The target is a cupin type-2 domain-containing protein from leotiomyceta.

Target sequence: MSKSESIPRLLDSFTEKWSPRLVAAVNDHHVKVAKVDGEFIWHSHPNSDELFYLLAGKLTIELEGLDDVVMQVGDMFVVPKGVRHRPVAEEASIMMVEHESTINTGDETSSERTKQVEDARGQY

Starting nanobody binder, numbered sequentially along the chain: DVQLVESGGGVVQPGGSLRLSCVASGYTGSFSFMGWYRQAPGKEREKVAHILYNGQALYADSAKGRFTISRDESKNTVYLQMNSLRPEDTAAYYCRARPYGTDDDYWGQGTLVTVSS

Predicted starting complex, target first:
Amino acid sequence: MSKSESIPRLLDSFTEKWSPRLVAAVNDHHVKVAKVDGEFIWHSHPNSDELFYLLAGKLTIELEGLDDVVMQVGDMFVVPKGVRHRPVAEEASIMMVEHESTINTGDETSSERTKQVEDARGQY
Amino acid sequence: DVQLVESGGGVVQPGGSLRLSCVASGYTGSFSFMGWYRQAPGKEREKVAHILYNGQALYADSAKGRFTISRDESKNTVYLQMNSLRPEDTAAYYCRARPYGTDDDYWGQGTLVTVSS
């Protein structure tokens, strides 16, 4: 039924920023990709760690009370659950791994930046 | 309740080394991070280094290349190896820890580092 997923082809299929696409599920965790640019909101995920993997562009993860994480393409970094952070990007493409219940705006439940995750598996 | 006890401070000459330890007790789970802060007389407390639960380390610019943070999980202890010490490193050094999955920070009482002749 399912075939391999192609992150490059998926990324070529959309232009929306901050709008995650589901690419795979591994147990109770989702692999998502997104195009991101500018500053997101400060937030935390109370129930999930969040792995960031930088595929292209520039990404800095600002962490409340900790030093900023300036990422190079190919780097990964895991934000532990409960740690407030803000991604800041310049035309970046990222992969994320996080628990299936995770909402992009995290603990900011009423934010207008909240996005439903589009299931992109086999749809590009 | 989490309790943090620092040790290893002392008086050392410029260019010397010290290793600070912070032992955590009263908690059996993981920490999202443990780390070190310092406060020199008349200055605000500043970040030095942090180690995240997965072993990732973060350093302030003043610490890079001279200080190394590490952890011994079997002893629930975090270390700060301080090399090439300078008089401006003189400060009280404090351990900070956040239990995994919480936003609760715990602090030790501090250990004094003095770098002078």
């Amino acid at each position: 039924m399912s075939k391999s997923e192609s992150i490059p082809r998926l990324l070529d299929s959309f232009t929306e920023k901050w709008s995650p696409r589901l690419v795979a599920a591994v147990n109770d965790h989702h692999v998502k990709v997104a195009k991101v640019d500018g500053e997101f909101i400060w937030h935390s995920h109370p129930n999930s760690d969040e792995l960031f993997y930088l595929l292209a562009g520039k990404l800095t993860i600002e962490l409340e009370g900790l030093d900023d994480v300036v990422m190079q393409v190919g780097d990964m970094f895991v934000v532990p659950k409960g740690v407030r952070h803000r991604p800041v990007a310049e035309e970046a493409s990222i992969m994320m791994v996080e628990h299936e219940s995770t909402i992009n705006t995290g603990d900011e439940t009423s934010s207008e930046r909240t996005k439903q995750v589009e299931d992109a598996r086999g749809q590009y | 309740d989490v309790q943090l006890v620092e040790s290893g401070g002392g008086v050392v000459q410029p260019g010397g080394s010290l290793r600070l330890s912070c032992v955590a007790s009263g908690y059996t789970g993981s920490f999202s991070f443990m780390g070190w802060y310092r406060q020199a007389p008349g200055k605000e407390r500043e970040k030095v280094a942090h180690i995240l639960y997965n072993g990732q380390a973060l350093y302030a610019d003043s610490a890079k290349g001279r200080f190394t943070i590490s952890r011994d999980e079997s002893k629930n202890t975090v270390y700060l190896q301080m090399n090439s010490l300078r008089p401006e490193d003189t400060a009280a050094y404090y351990c900070r820890a956040r239990p995994y999955g919480t936003d609760d920070d715990y602090w030790g009482q501090g250990t004094l580092v003095t770098v002078s002749s």

All structures and binding outcomes here are computed predictions, and none has been measured.

## Variant 1: P99G

Problem: What happens when P99G puts glycine in place of a proline in the binder's CDR3?

Solution: The variant is superior by the score and becomes the parent sequence. Neither residue holds a steady target contact, but binder Y100 now packs on target P80, and binder G101 forms a backbone hydrogen bond with target K81. Binder L58 gains contact with target L66, while binder K47 loses its salt bridge to target D67. Glycine's flexibility may let CDR3 settle against the target.

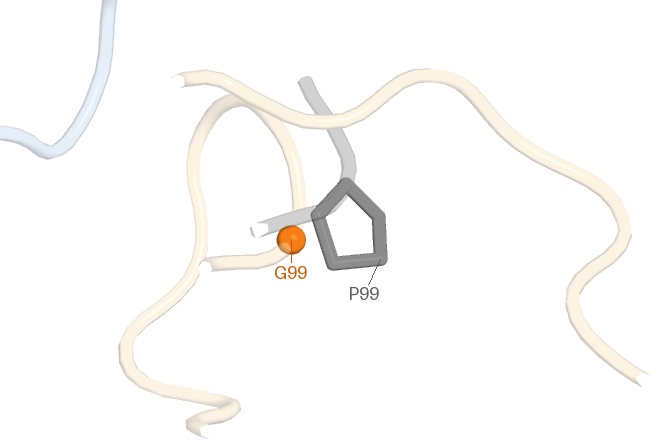
P99G, with no target residue near enough to draw; close-ups show old side chains in gray, new ones in orange and target residues in blue. Each close-up shows one of several predicted models, with close polar atoms joined by dashes; only those that persist from model to model count as bonds in the text.

## Variant 2: F33L/H50L

Problem: How does the binder fare with F33L/H50L, placing leucines in CDR1 and CDR2?

Solution: It is far inferior by the score, so the parent sequence stays. Both original rings pack against target L66, whereas the variant cannot be placed reliably. Leucine is hydrophobic but may lack the flat face needed here. The effects of the two changes cannot be separated.

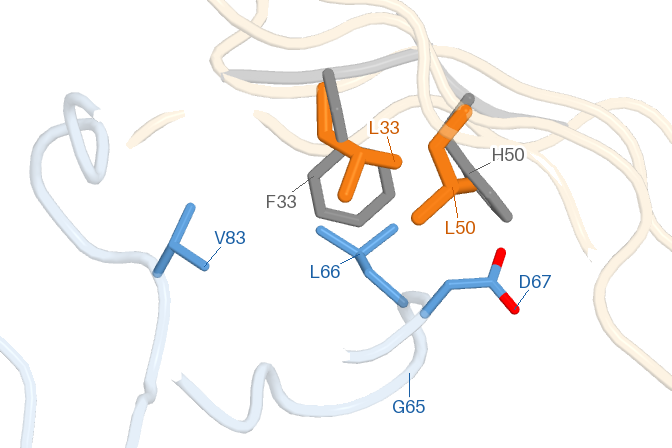
F33L/H50L laid onto the earlier pose, with target G65, L66, D67 and V83.

## Variant 3: S32Y/G101V

Problem: S32Y/G101V enlarges small residues in CDR1 and CDR3. What follows?

Solution: By the score, the pair is far inferior and is dropped. In the parent sequence, binder S32 and G101 both hydrogen-bond to the backbone of target K81. The variant has no dependable binding arrangement. Added bulk could obstruct that close approach, though either change might be responsible.

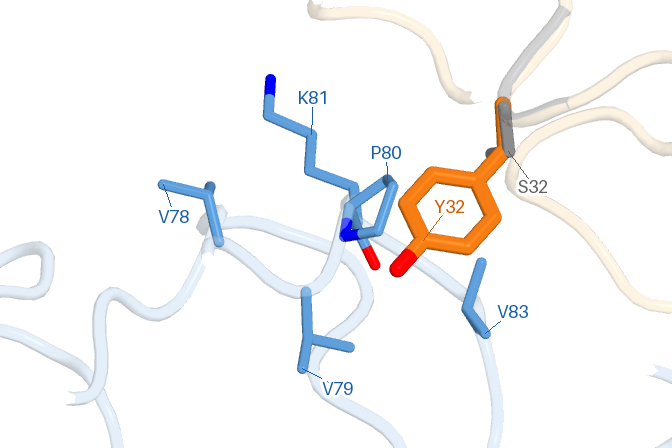
S32Y/G101V on the earlier pose, showing position 32 with target V78, V79, P80, K81 and V83.

## Variant 4: F33Y

Problem: What does F33Y do by adding a hydroxyl to a CDR1 ring?

Solution: It gives a design superior by the score, and is carried forward. Binder Y33 packs on target L66 as phenylalanine did, while the backbone bond from binder G101 to target K81 disappears. Tyrosine preserves the aromatic face, but the contacts do not explain the gain.

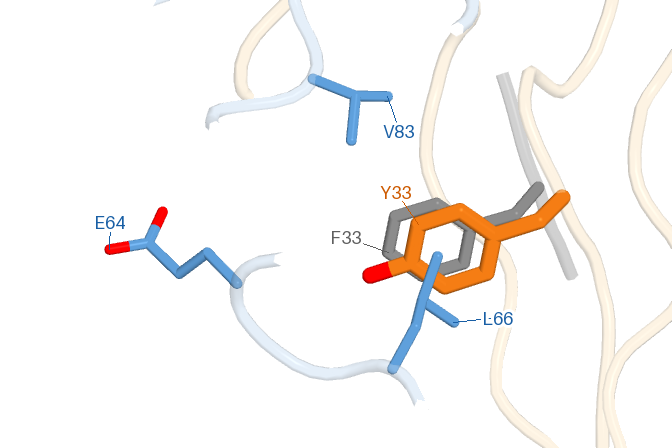
F33Y with target E64, L66 and V83.

## Variant 5: R98F

Problem: How does R98F, exchanging a CDR3 charge for an aromatic ring, compare?

Solution: The result is far inferior by the score, and arginine stays. Binder R98 has no lasting contact with the target, yet without it the model finds no convincing complex. It may support the shape of CDR3, although the contacts cannot establish this.

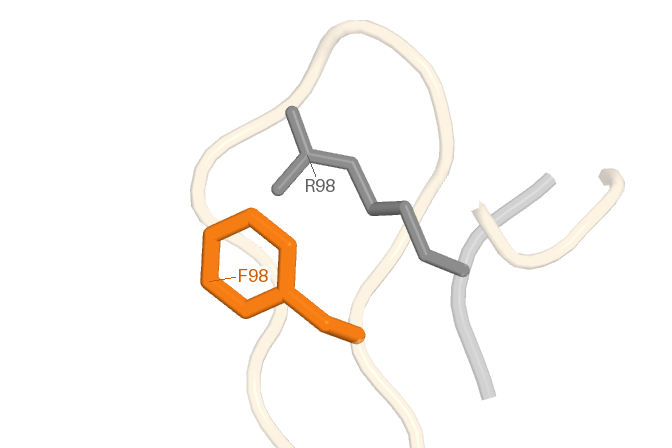
R98F, with no target residue near enough to draw.

## Variant 6: Y59K

Problem: What comes of Y59K at the end of CDR2?

Solution: This variant is far inferior by the score and is set aside. Binder Y59 only grazes target D67. Lysine might seem a natural partner for that acid, but the binder's placement becomes uncertain. A nearby opposite charge does not guarantee a salt bridge, and so slight a contact leaves the loss unexplained.

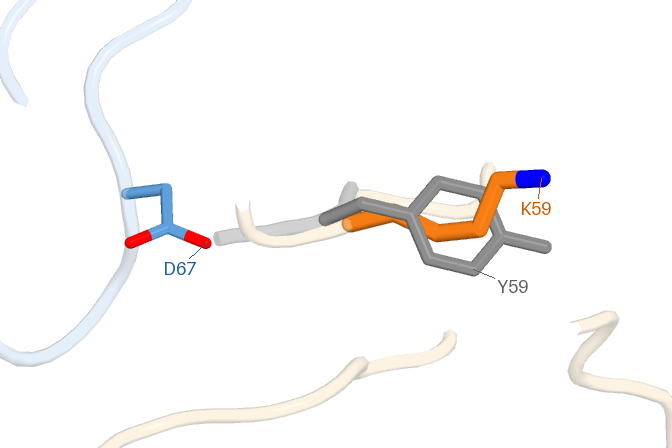
Y59K with target D67.

## Variant 7: R98F/D105S

Problem: What happens when R98F/D105S removes a positive and a negative charge from CDR3?

Solution: The parent sequence stays, as the pair is far inferior by the score. Neither original residue touches the target steadily, and the variant yields no trustworthy complex. Preserving the net charge does not rescue R98F, and the effect of D105S alone remains unknown.

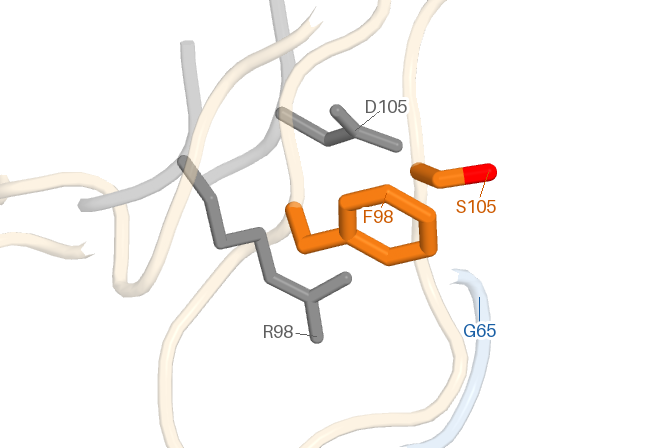
R98F/D105S with target G65.

## Variant 8: Y33F/R98F

Problem: Y33F/R98F restores the original CDR1 ring alongside the CDR3 change. How does it fare?

Solution: Far inferior by the score, it is discarded. Binder Y33 rests on target L66 in the parent sequence, but the variant has no reliable placement. Phenylalanine at position 33 supported that packing earlier, so R98F, damaging on its own, is the likelier cause.

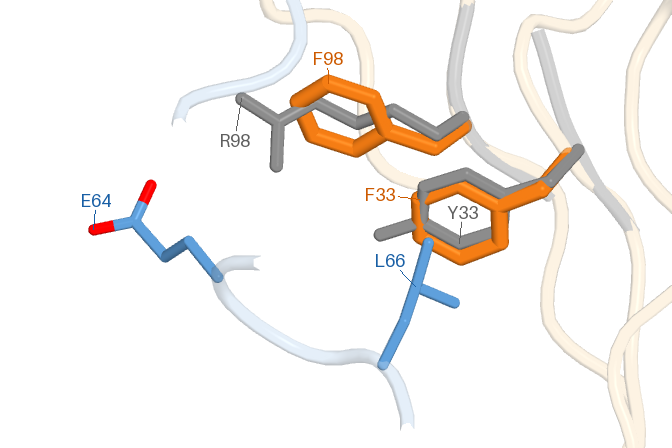
Y33F/R98F laid onto the earlier pose, with target E64 and L66.

## Variant 9: G101Q

Problem: What is the effect of G101Q, which adds a polar side chain to CDR3?

Solution: The variant is about level by the score, and the parent sequence is retained. Binder G101 brushes target K81, whereas Q101 makes no steady contact. Binder Y100 gives up its hydrogen bond to target D49 and its packing on P80, and bonds to the backbone of target P46. Binder Y53 gains packing on target K81, and binder R96 bonds to the backbone of target G65. These gains and losses appear to cancel.

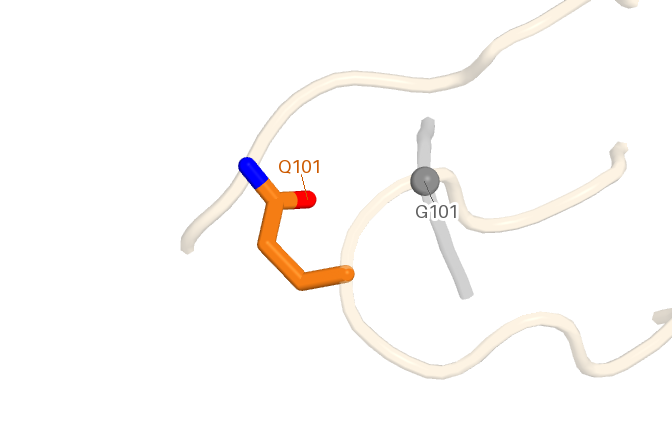
G101Q, with the old binder laid onto the new pose and no target residue near enough to draw.

## Variant 10: R98F/D103S

Problem: What does R98F/D103S do, pairing the phenylalanine with the loss of a different CDR3 acid?

Solution: It proves far inferior by the score and is not kept. Neither binder R98 nor D103 has a persistent target contact, and the variant's position on the target is unresolved. R98F alone could account for this, so little is learned about D103S.

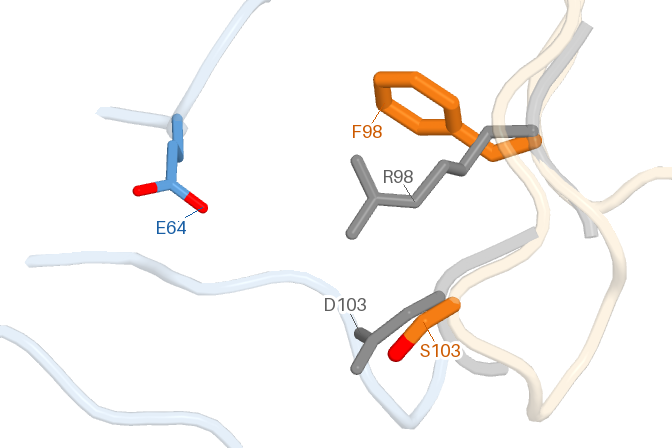
R98F/D103S laid onto the earlier pose, with target E64.

## Variant 11: Q56V

Problem: How does Q56V, a shorter, hydrophobic side chain in CDR2, perform?

Solution: Valine is far inferior by the score, so glutamine remains. Binder Q56 packs along the target strand at F77 and V78 and hydrogen-bonds to the V78 backbone. V56 merely skims F77. Even beside hydrophobic residues, this position seems to need length and a polar tip that can meet the strand's backbone.

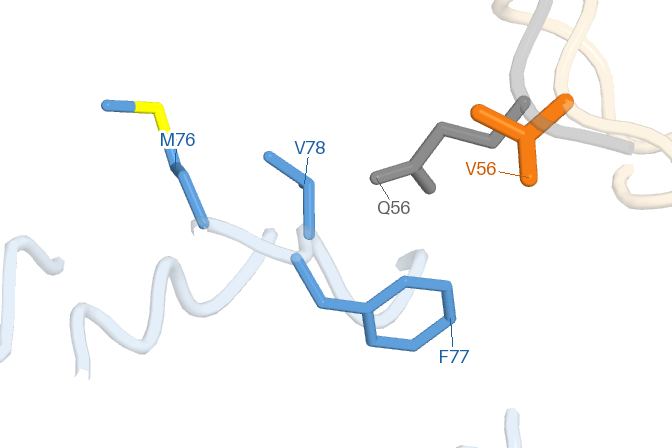
Q56V with target M76, F77 and V78.

## Variant 12: L52F/Y59N

Problem: L52F/Y59N adds one ring to CDR2 and removes another. What is the result?

Solution: The pair is superior by the score and forms the new parent sequence. Binder L52 packs on target F77 and P80, and F52 extends this to L66 and V83. Binder N59, like tyrosine, only brushes target D67. Binder Y37 and K47 lose their bonds to the backbone of target G65 and L66, respectively, and K47 stops packing on target D67. Fuller coverage of the hydrophobic patch plausibly outweighs these losses, though neither change is tested alone.

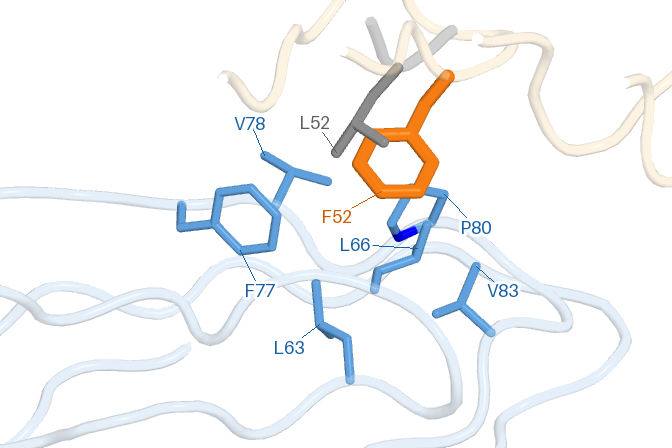
L52F/Y59N, showing position 52 with target L63, L66, F77, V78, P80 and V83.

## Variant 13: Y53S/Q56L

Problem: Where does Y53S/Q56L, another pair in CDR2, leave the binder?

Solution: It ends up far inferior by the score, and both changes are dropped. Binder Y53 hydrogen-bonds to target D49 and packs on P80 and K81, while binder Q56 holds the strand at target F77 and V78. No credible complex is predicted for the variant. Serine lacks tyrosine's reach and leucine lacks glutamine's amide, so either could be responsible.

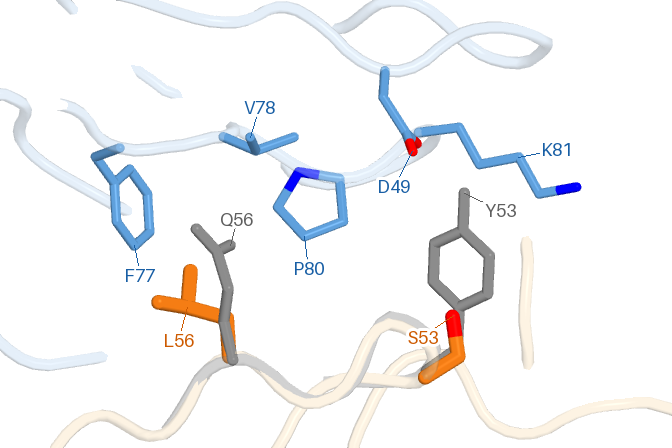
Y53S/Q56L laid onto the earlier pose, with target D49, F77, V78, P80 and K81.

## Variant 14: Y53T

Problem: What happens with Y53T, which keeps a hydroxyl on a smaller CDR2 side chain?

Solution: By the score it is far inferior, and tyrosine stays. Binder T53 keeps none of the steady contacts that Y53 makes with target D49, P80 and K81. The ring probably serves both to pack and to carry the hydroxyl out to the acid.

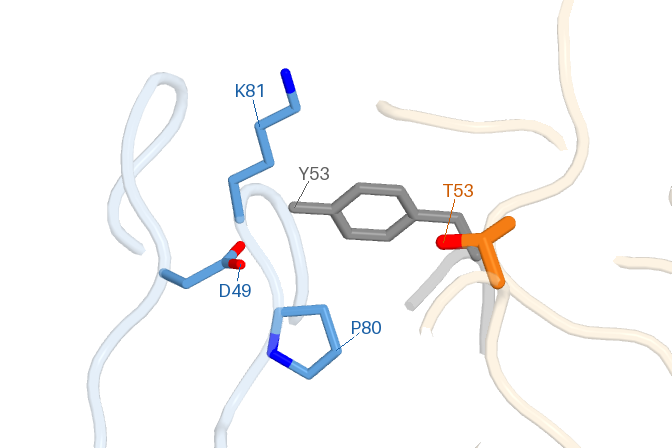
Y53T with target D49, P80 and K81.

## Variant 15: Y33Q/Y100K

Problem: How does Y33Q/Y100K fare, replacing tyrosines in CDR1 and CDR3 with flexible polar residues?

Solution: The variant is far inferior by the score, leaving the parent sequence unchanged. Binder Y33 packs on target L66, and binder Y100 on target K81 and G82. Without them, the predicted docking is unreliable. Lost ring surface or repulsion between binder K100 and target K81 could contribute, but neither is isolated.

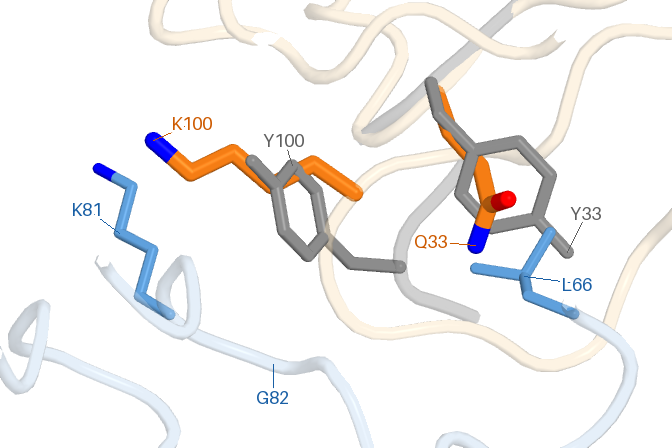
Y33Q/Y100K laid onto the earlier pose, with target L66, K81 and G82.

## Variant 16: S30R/N59Y

Problem: What does S30R/N59Y do by adding a CDR1 charge and restoring a CDR2 tyrosine?

Solution: This design is superior by the score and is adopted. Binder position 30 has no steady target contact before or after, and position 59 still only grazes target D67. Elsewhere, binder S32 gains packing on target P80, and binder K47 recovers its bond to the target L66 backbone and its packing on D67. Binder L58 loses contact with target L66. The benefit seems indirect and cannot be assigned to either change.

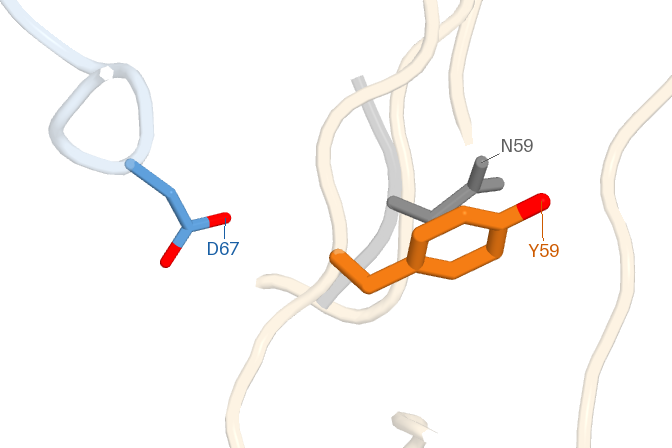
S30R/N59Y, showing position 59 with target D67.

## What the predictions favor

The best design overall carries S30R/F33Y/L52F/P99G. It is far superior to the start by the score, with a confidently predicted interface.

Final sequence: DVQLVESGGGVVQPGGSLRLSCVASGYTGRFSYMGWYRQAPGKEREKVAHIFYNGQALYADSAKGRFTISRDESKNTVYLQMNSLRPEDTAAYYCRARGYGTDDDYWGQGTLVTVSS

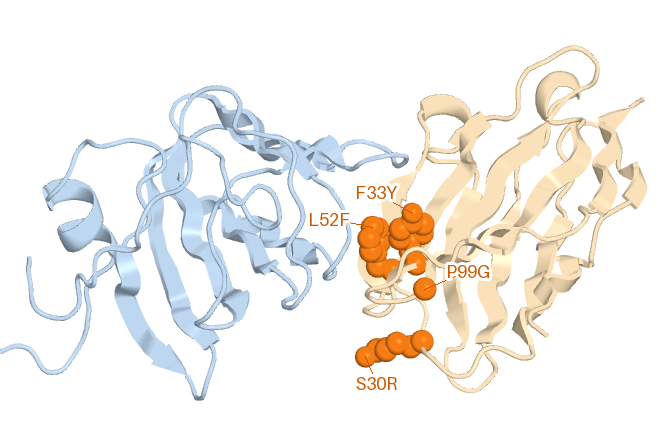
The final complex, with the target in pale blue, the binder in pale orange and side chains that differ from the start as orange spheres.

The predictions favor rings over the target's hydrophobic patch: binder Y33, H50 and F52 meet target L66, and F52 also covers F77 and P80. Binder Y53 and Y100 each combine packing on target P80 with a hydrogen bond to D49, a double role suited to tyrosine. Binder Q56 supplies a long, polar side chain for the backbone of target V78. Around target D67, binder K47 provides a salt bridge and binder L58 packs, also reaching target V69.

Away from direct contact, the predictions favor glycine at binder position 99 and retaining R98. They disfavor Y53T, Q56V, Y59K and R98F individually. Paired changes also caution against removing the rings at binder positions 33, 50 and 100, or enlarging S32 and G101 together.